Designing a minibinder against a DUF2911 domain-containing protein

The binder covers a surface made of loops on a DUF2911 domain-containing protein from the Bacteroidota/Chlorobiota group. This surface offers a small hydrophobic patch, flanked by charged side chains and by polar groups available for hydrogen bonding.

Target sequence: MSIPFSRPLTLLFSVGLLGLMATAPATAQERGNEEPRTSPNAAVSQTIGTTEVRLTYGRPQVNGRTIFGGLVPYDEVWRTGANEATTISVSSDVTVEGEPLPAGTYSLYTIPGPDSWTIIFNNVANQWGTQYNQNEDALRVDVTPGSAPQHEMMTFVFEEVTNTSGTCVLYWAEARVPFEIQVAEN

Starting binder, 64 residues: MEHVIEVDGKRIRYRIEYRGDYIVVIFYPGDSDDDPDVVIFKINENGLTPEELLAKIERIARAI

Backbone model:
């Protein structure tokens, strides 16, 4: 069980004691919109062929800070967003950078590097972004980062979409981080 | 436990959580606990000395 109970958030009491522990239900980490957030929520979806790829995430801002190599250190896992874990769902089996990824919903984490980034698809999608557990990784792929004009708010977009492929691209600060998704031909 | 670091004339509060092979450092750049900056460090088999951890924290704090 990878649910930490030492989170800084006020733990909602769940019932569950002795023999019939109802832990706090893993609150479905639906991205709330009940109150404005400093890092607002976003979602993006793209159909590639007949497969839908959908991301949900929180959008942090640069705010005059040094991001990669600073606030987000190289070679350490990064929650790749804000608040709840970034999610990515694929409605059918796909390949990502040539590696198979079964249909489903995953959390998405990264390991930034100056010359290479790792994109991590993790089986526990319903969690706060700090709750990463490497033992739940489903897939890791390496990609080459590029440069882009400054993006104040972190942004996911899809580029170069065809009936069989698309590039999912993370932009934040001056970084461009692409990964290729390919679907089976009908 | 809350800690404080001062860098470049800024006073930044932070907390440290230990999670198995990871250290999670949660920075609170303002007076509010809303929307913290979070860094997750992997601990190798040799560990991370207090001096190494502090150096990593200081580098992050300068970027805030």
């Amino acid at each position: 069980m990878s649910i930490p109970f030492s989170r800084p958030l006020t733990l909602l009491f769940s019932v569950g004691l002795l023999g019939l522990m109802a832990t706090a239900p893993a609150t479905a980490q639906e991205r709330g919109n009940e109150e404005p957030r400093t890092s607002p929520n976003a979602a993006v979806s793209q159909t590639i062929g007949t497969t839908e790829v959908r991301l949900t995430y929180g959008r942090p801002q640069v705010n005059g800070r040094t991001i990669f190599g600073g606030l987000v250190p190289y070679d350490e896992v990064w929650r790749t967003g804000a608040n709840e874990a970034t999610t990515i769902s694929v409605s059918s089996d796909v390949t990502v950078e040539g590696e198979p990824l079964p249909a489903g919903t995953y959390s998405l984490y990264t390991i930034p590097g100056p010359d290479s980034w790792t994109i991590i698809f993790n089986n526990v999608a319903n969690q706060w972004g700090t709750q990463y557990n490497q033992n739940e990784d489903a897939l890791r792929v390496d990609v080459t980062p590029g440069s882009a004009p400054q993006h104040e708010m972190m942004t996911f977009v899809f580029e170069e979409v065809t009936n069989t492929s698309g590039t999912c691209v993370l932009y934040w600060a001056e970084a461009r981080v692409p990964f290729e998704i390919q679907v089976a031909e009908n | 436990m809350e800690h404080v670091i001062e860098v470049d004339g800024k006073r930044i509060r932070y907390r440290i959580e230990y999670r198995g092979d990871y250290i999670v450092v949660i920075f609170y750049p303002g007076d509010s606990d809303d929307d913290p900056d979070v860094v997750i460090f992997k601990i190798n088999e040799n560990g991370l000395t207090p001096e190494e951890l502090l150096a990593k924290i200081e580098r992050i704090a300068r970027a805030i």

The target's Leu71 and Pro73 form the hydrophobic patch, with Arg65, Glu76 and Arg79 supplying charge. The loop from Thr130 to Gln134 and the pair Thr38 and Ser39 provide polar partners. The binder meets them with its strands, a loop and its helix.

All structures and outcomes here are computed, and none has been tested in the laboratory. Each mutant is built on and compared with the reference, the best design so far, which at first is the starting binder. Replacements always refer to binder residues.

Q: What does Ile40Tyr do, in the binder's fourth strand?

A: The mutant is predicted to bind worse. Ile40 packs against the target's Val77, whereas with tyrosine no reliable binding arrangement emerges. The larger ring may be hard to accommodate, though there is no trustworthy structure to confirm this.

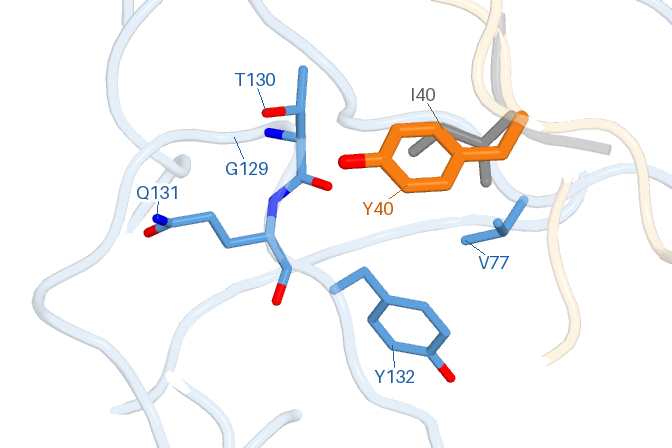
Ile40Tyr overlaid on the reference pose near Val77 and Thr130, with the old side chain gray, the new one orange and target residues blue. Throughout, dashed lines are the polar contacts of just the one model drawn; a bond that most other predictions lack is treated as absent in the text.

Q: How does Val39Glu, in the same strand, fare?

A: It scores far below the reference. Val39 rests against the target's Pro73, and the glutamate mutant cannot be placed with confidence. A plausible reason is that a charge beside the hydrophobic patch would lose water without gaining a partner.

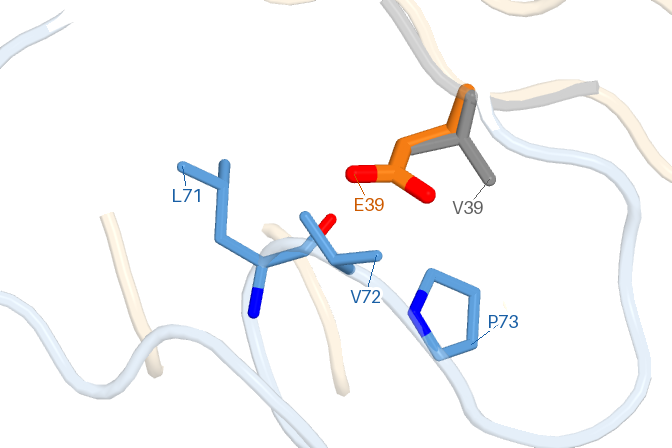
Val39Glu overlaid on the reference pose beside the target's Leu71 and Pro73.

Q: What follows from Ile60Gln, in the helix?

A: The calculation strongly disfavors it. Ile60 lies against the target's Leu71 and Pro73, while glutamine leaves the complex unresolved. Its polar amide is probably a poor match for these nonpolar side chains.

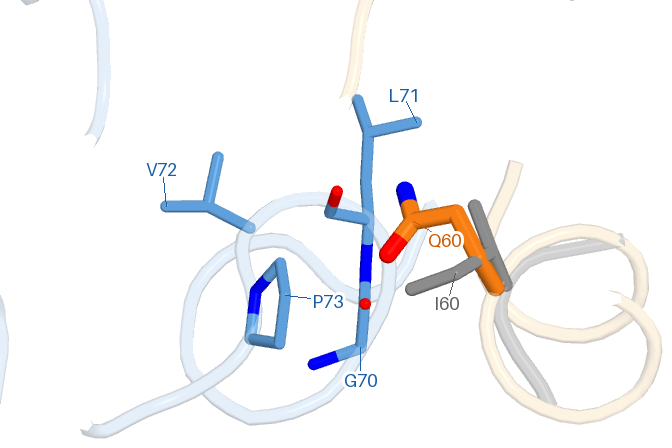
Ile60Gln overlaid on the reference pose near the target's Leu71 and Pro73.

Q: And Ile60Val, at the same position?

A: This mutant is expected to be a stronger binder, and it becomes the reference. Valine keeps the contacts with Leu71 and Pro73 while being one carbon smaller, and the binder's Ile40 loses touch with the target's Val77. The contacts do not explain the gain, though a smaller hydrophobic side chain may let the helix settle more comfortably.

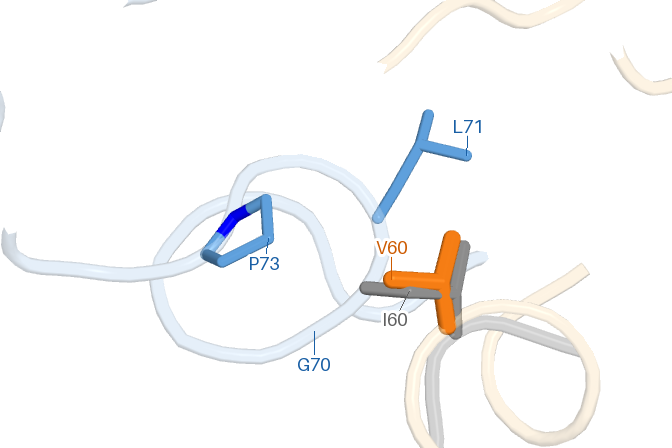
Ile60Val with the target's Gly70, Leu71 and Pro73.

Q: What is the effect of Val39Ala?

A: The predicted effect is positive, so Ala39 joins Val60 in the reference. Valine touches the target's Pro73, but alanine makes no lasting contact with the target. Together with the glutamate result, this suggests that the position benefits more from being small and uncharged than from making a contact of its own.

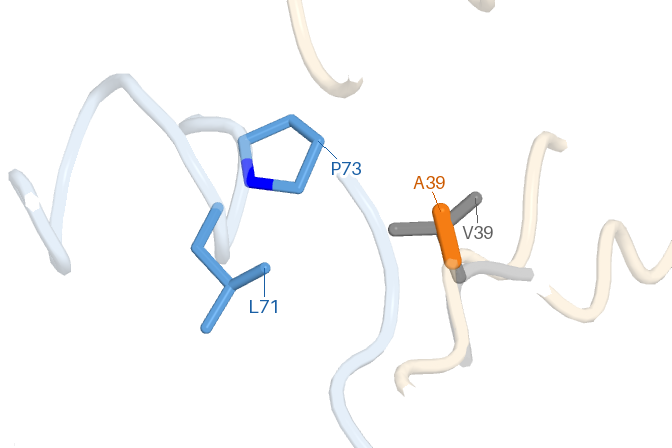
Val39Ala beside the target's Leu71 and Pro73.

Q: How does Pro36Glu, in the loop before the fourth strand, compare?

A: It is predicted to bind much worse. The backbone of Pro36 hydrogen-bonds to the target's Arg79, whereas glutamate only grazes Arg79 and Trp128. The binder shifts, and its Ala63 leaves the target's Leu71. Proline's rigidity may hold the backbone in position, a job that an opposite charge near arginine does not replace.

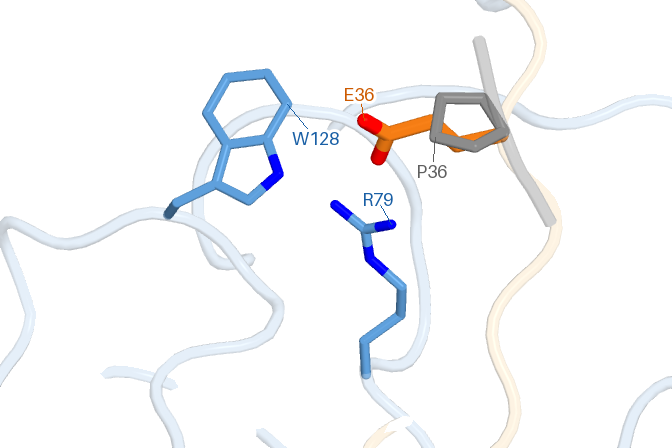
Pro36Glu with the target's Arg79 and Trp128.

Q: What happens with Ala63Met, near the end of the helix?

A: The mutant scores far below the reference. Ala63 sits against the target's Gly70 and Leu71, and with methionine no dependable pose is found. Glycine allows a close approach to the target's backbone, which likely leaves little room for a long side chain.

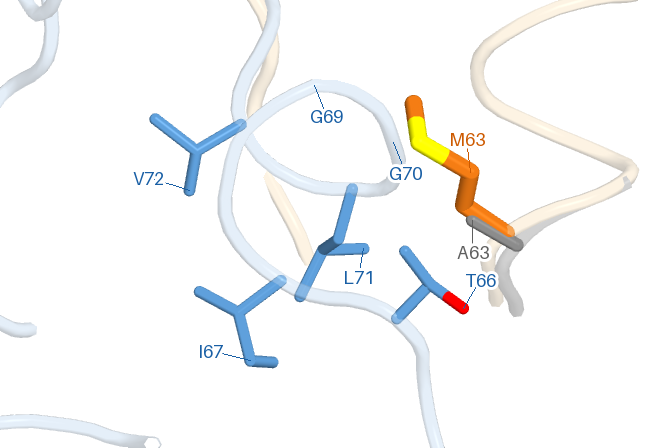
Ala63Met overlaid on the reference pose near the target's Gly70 and Leu71.

Q: What comes of Arg19Asn/Val38Ala, in the second and fourth strands?

A: The pair is favored by the calculation, and both replacements are carried forward. Arg19 by now only brushes the target's Thr130 and Gln131, whereas Asn19 hydrogen-bonds to the backbone of Thr130 and Tyr132 and lies against Gln131. The binder's Val38 packs against the target's Arg79 and Thr130, which alanine scarcely reaches.

Elsewhere, the binder's Asp34 gains a hydrogen bond to the target's Thr38, and its Ile40 meets Thr130. A short amide suits exposed backbone, and alanine may allow a closer approach, but neither replacement can be credited alone.

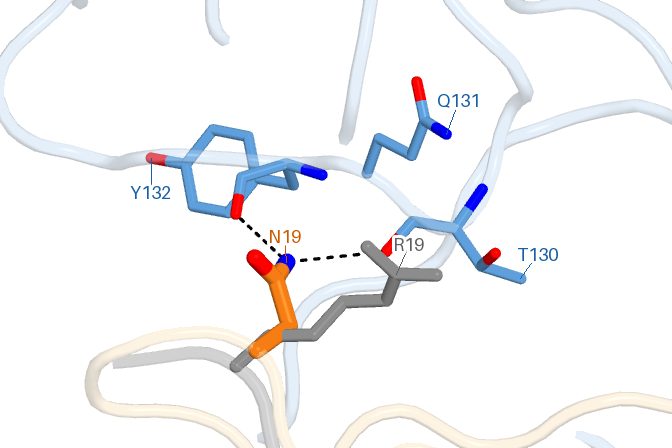
Arg19Asn with the target's Thr130, Gln131 and Tyr132.

Q: Where does Val60Met leave the design?

A: The predicted effect is strongly negative. Valine touches both Leu71 and Pro73 of the target, while methionine keeps only Pro73. The binder's Phe41 gains contact with Pro73 and its Ala63 with the target's Thr66, but its Lys42 loses a backbone hydrogen bond to the target's Glu76. Considering isoleucine and glutamine too, the site appears to prefer a compact, branched hydrophobic side chain.

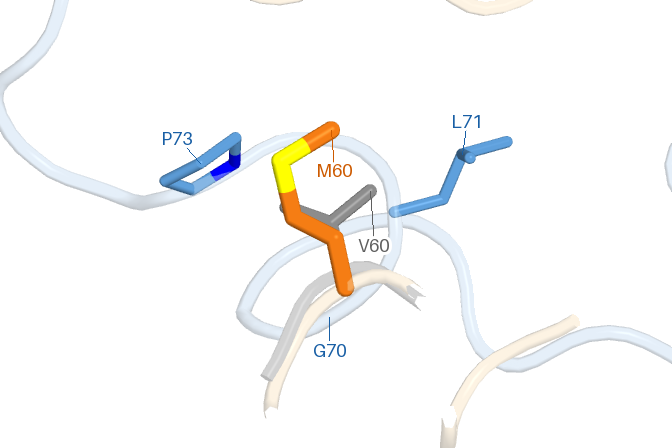
Val60Met near the target's Leu71 and Pro73, with the earlier binder overlaid on the new pose.

Q: How does Asn19Asp/Ile40Asn turn out?

A: It is expected to be a far weaker binder. In the reference, Asn19 bonds to the target's backbone and Ile40 packs against Thr130, but the mutant has no credible pose. Aspartate lacks asparagine's hydrogen-bond donor, and asparagine at 40 gives up hydrophobic surface. Either or both could be responsible.

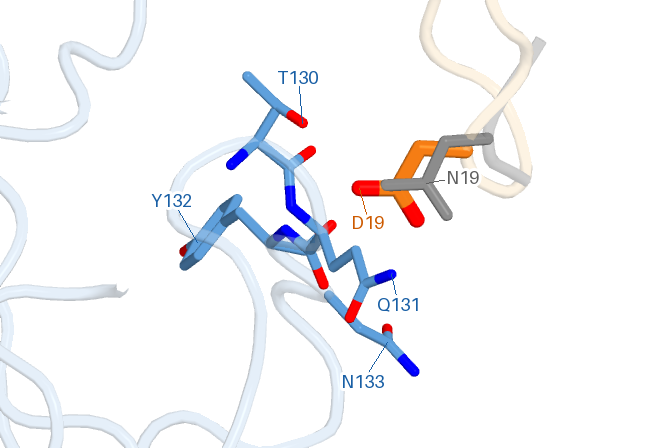
Asn19Asp overlaid on the reference pose near the target's Thr130, Gln131 and Tyr132.

Q: What about Ala38Ser/Phe41Tyr, both in the fourth strand?

A: This pair is strongly disfavored by the calculation. Serine forms a hydrogen bond to the target's Arg79, which alanine hardly touches, and tyrosine lies against the target's Glu76 as phenylalanine does. The binder's Asp34 loses its bond to the target's Thr38. These changes do not readily explain so large a drop, and the two added hydroxyl groups cannot be judged separately.

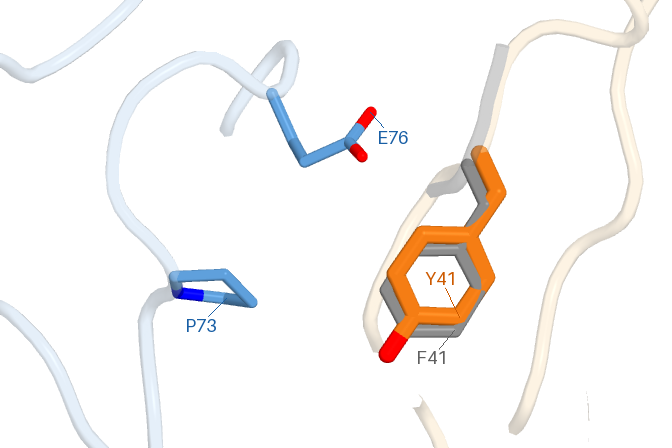
Phe41Tyr with the target's Pro73 and Glu76.

Q: What does Asn19Val do?

A: It is predicted to bind much worse. Valine still touches the target's Gln131, but its side chain cannot hydrogen-bond to the backbone of Thr130 and Tyr132. The binder moves, separating its Asp34 from the target's Thr38 and its Ile40 from Thr130. This single replacement suggests that asparagine's hydrogen bonds help fix the whole pose.

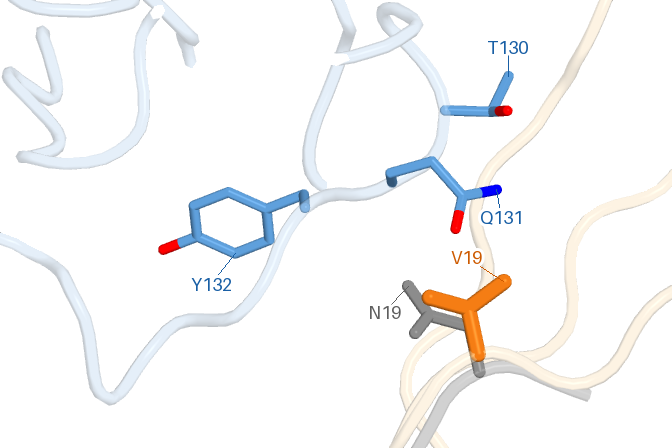
Asn19Val with the target's Thr130, Gln131 and Tyr132.

Q: How does Tyr22Glu, in the third strand, perform?

A: The mutant scores far below the reference. Tyr22 packs against the target's Tyr132 and hydrogen-bonds to Gln134, while glutamate yields no convincing complex. Glutamate can accept hydrogen bonds, but it presumably cannot stand in for the ring's broad packing surface.

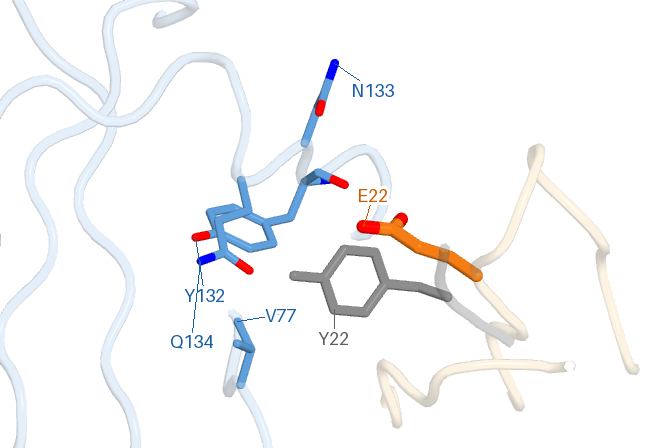
Tyr22Glu overlaid on the reference pose near the target's Tyr132 and Gln134.

Q: What results from Asp35Glu, in the loop?

A: Predicted binding is about the same, and the reference keeps aspartate. Asp35 touches the target's Thr38 and hydrogen-bonds to Ser39. The longer glutamate packs against the target's Arg37 and Thr38 and bonds to Asn83 and the backbone of Thr38 and Ser39. However, the binder's Asp34 and Pro36 lose their hydrogen bonds to Thr38 and Arg79, so gains and losses may cancel.

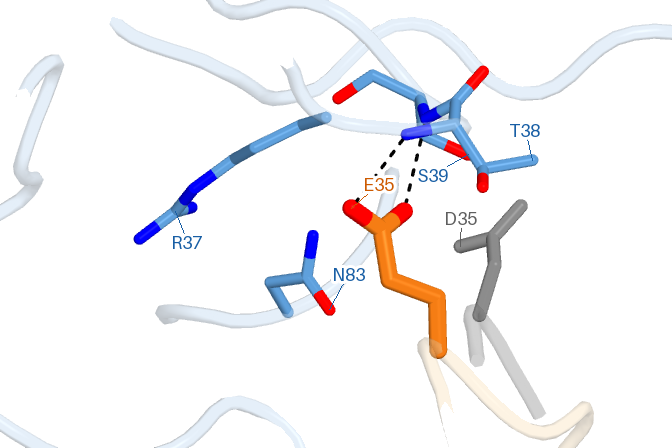
Asp35Glu with the target's Arg37, Thr38, Ser39 and Asn83.

Q: What is the outcome of Phe41Leu?

A: The predicted effect is large and negative. Phe41 lies against the target's Glu76, and the leucine mutant has no well-defined pose. The flat ring may supply a shape that leucine cannot, either at the interface or within the binder. Since the tyrosine-containing pair also fares poorly, an aromatic ring alone may not be enough.

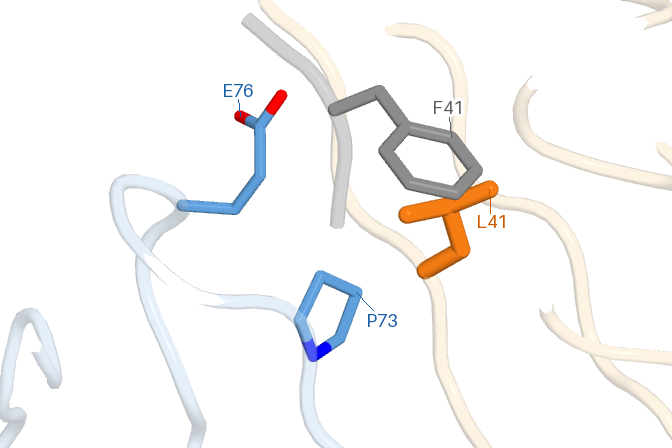
Phe41Leu overlaid on the reference pose near the target's Pro73 and Glu76.

Q: How does Asp34Tyr/Ile64Arg, in the loop and at the binder's C-terminus, compare?

A: The mutant is expected to be a weaker binder. Tyrosine trades aspartate's hydrogen bond to the target's Thr38 for packing. Arginine gives up isoleucine's contact with Leu71 and brings positive charge close to the target's Arg65. The binder's Asp35 also loses Thr38 and Ser39, and its Pro36 loses the bond to Arg79. Both loop disruption and charge repulsion could contribute.

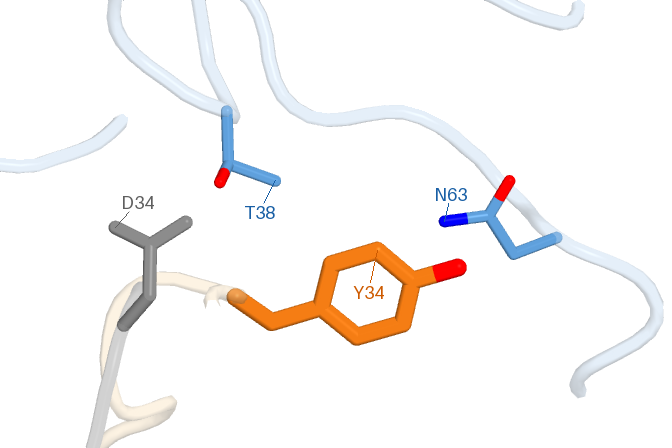
Asp34Tyr with the target's Thr38 and Asn63.

The best design overall carries Arg19Asn/Val38Ala/Val39Ala/Ile60Val. It is predicted to bind far better than the starting binder, and its interface is modelled with confidence.

Final binder: MEHVIEVDGKRIRYRIEYNGDYIVVIFYPGDSDDDPDAAIFKINENGLTPEELLAKIERVARAI

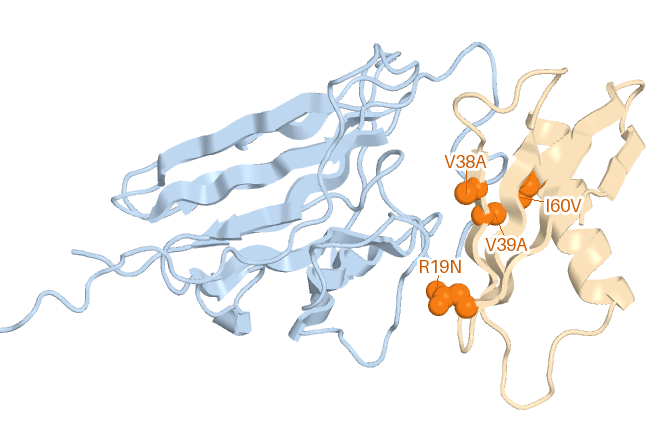
The final complex, with the target pale blue, the binder pale orange and side chains that differ from the start as orange spheres.

At the target's Gly70, Leu71 and Pro73, the predictions favor compact nonpolar binder residues: valine at 60 and alanine at 63, with alanine at 39 nearby and Ile64 touching Leu71. Along the loop from Thr130 to Gln134, they favor binder Asn19 for backbone hydrogen bonds, Tyr22 for packing and hydrogen bonding, and Ile40 against Thr130. Alanine at 38 is supported only in combination with Asn19.

The favored design also keeps Phe41 against the target's Glu76 and Pro36 bonded to Arg79, with binder Asp34 and an acidic residue at 35 facing the target's Thr38 and Ser39. Binder Asp37 and Lys56 form salt bridges with Arg65 and Glu76, Lys42 bonds to Glu76 and Gln134, and Val24 touches Thr130, although these positions are never varied.

The predictions argue against long or charged side chains at the hydrophobic patch, tyrosine at 40, and giving up the amide at 19 or the rings at 22, 36 and 41. Positive charge near the target's Arg65 is also suspect. Overall, they favor small side chains where the proteins approach closely, together with well-placed hydrogen bonds to the target's loops.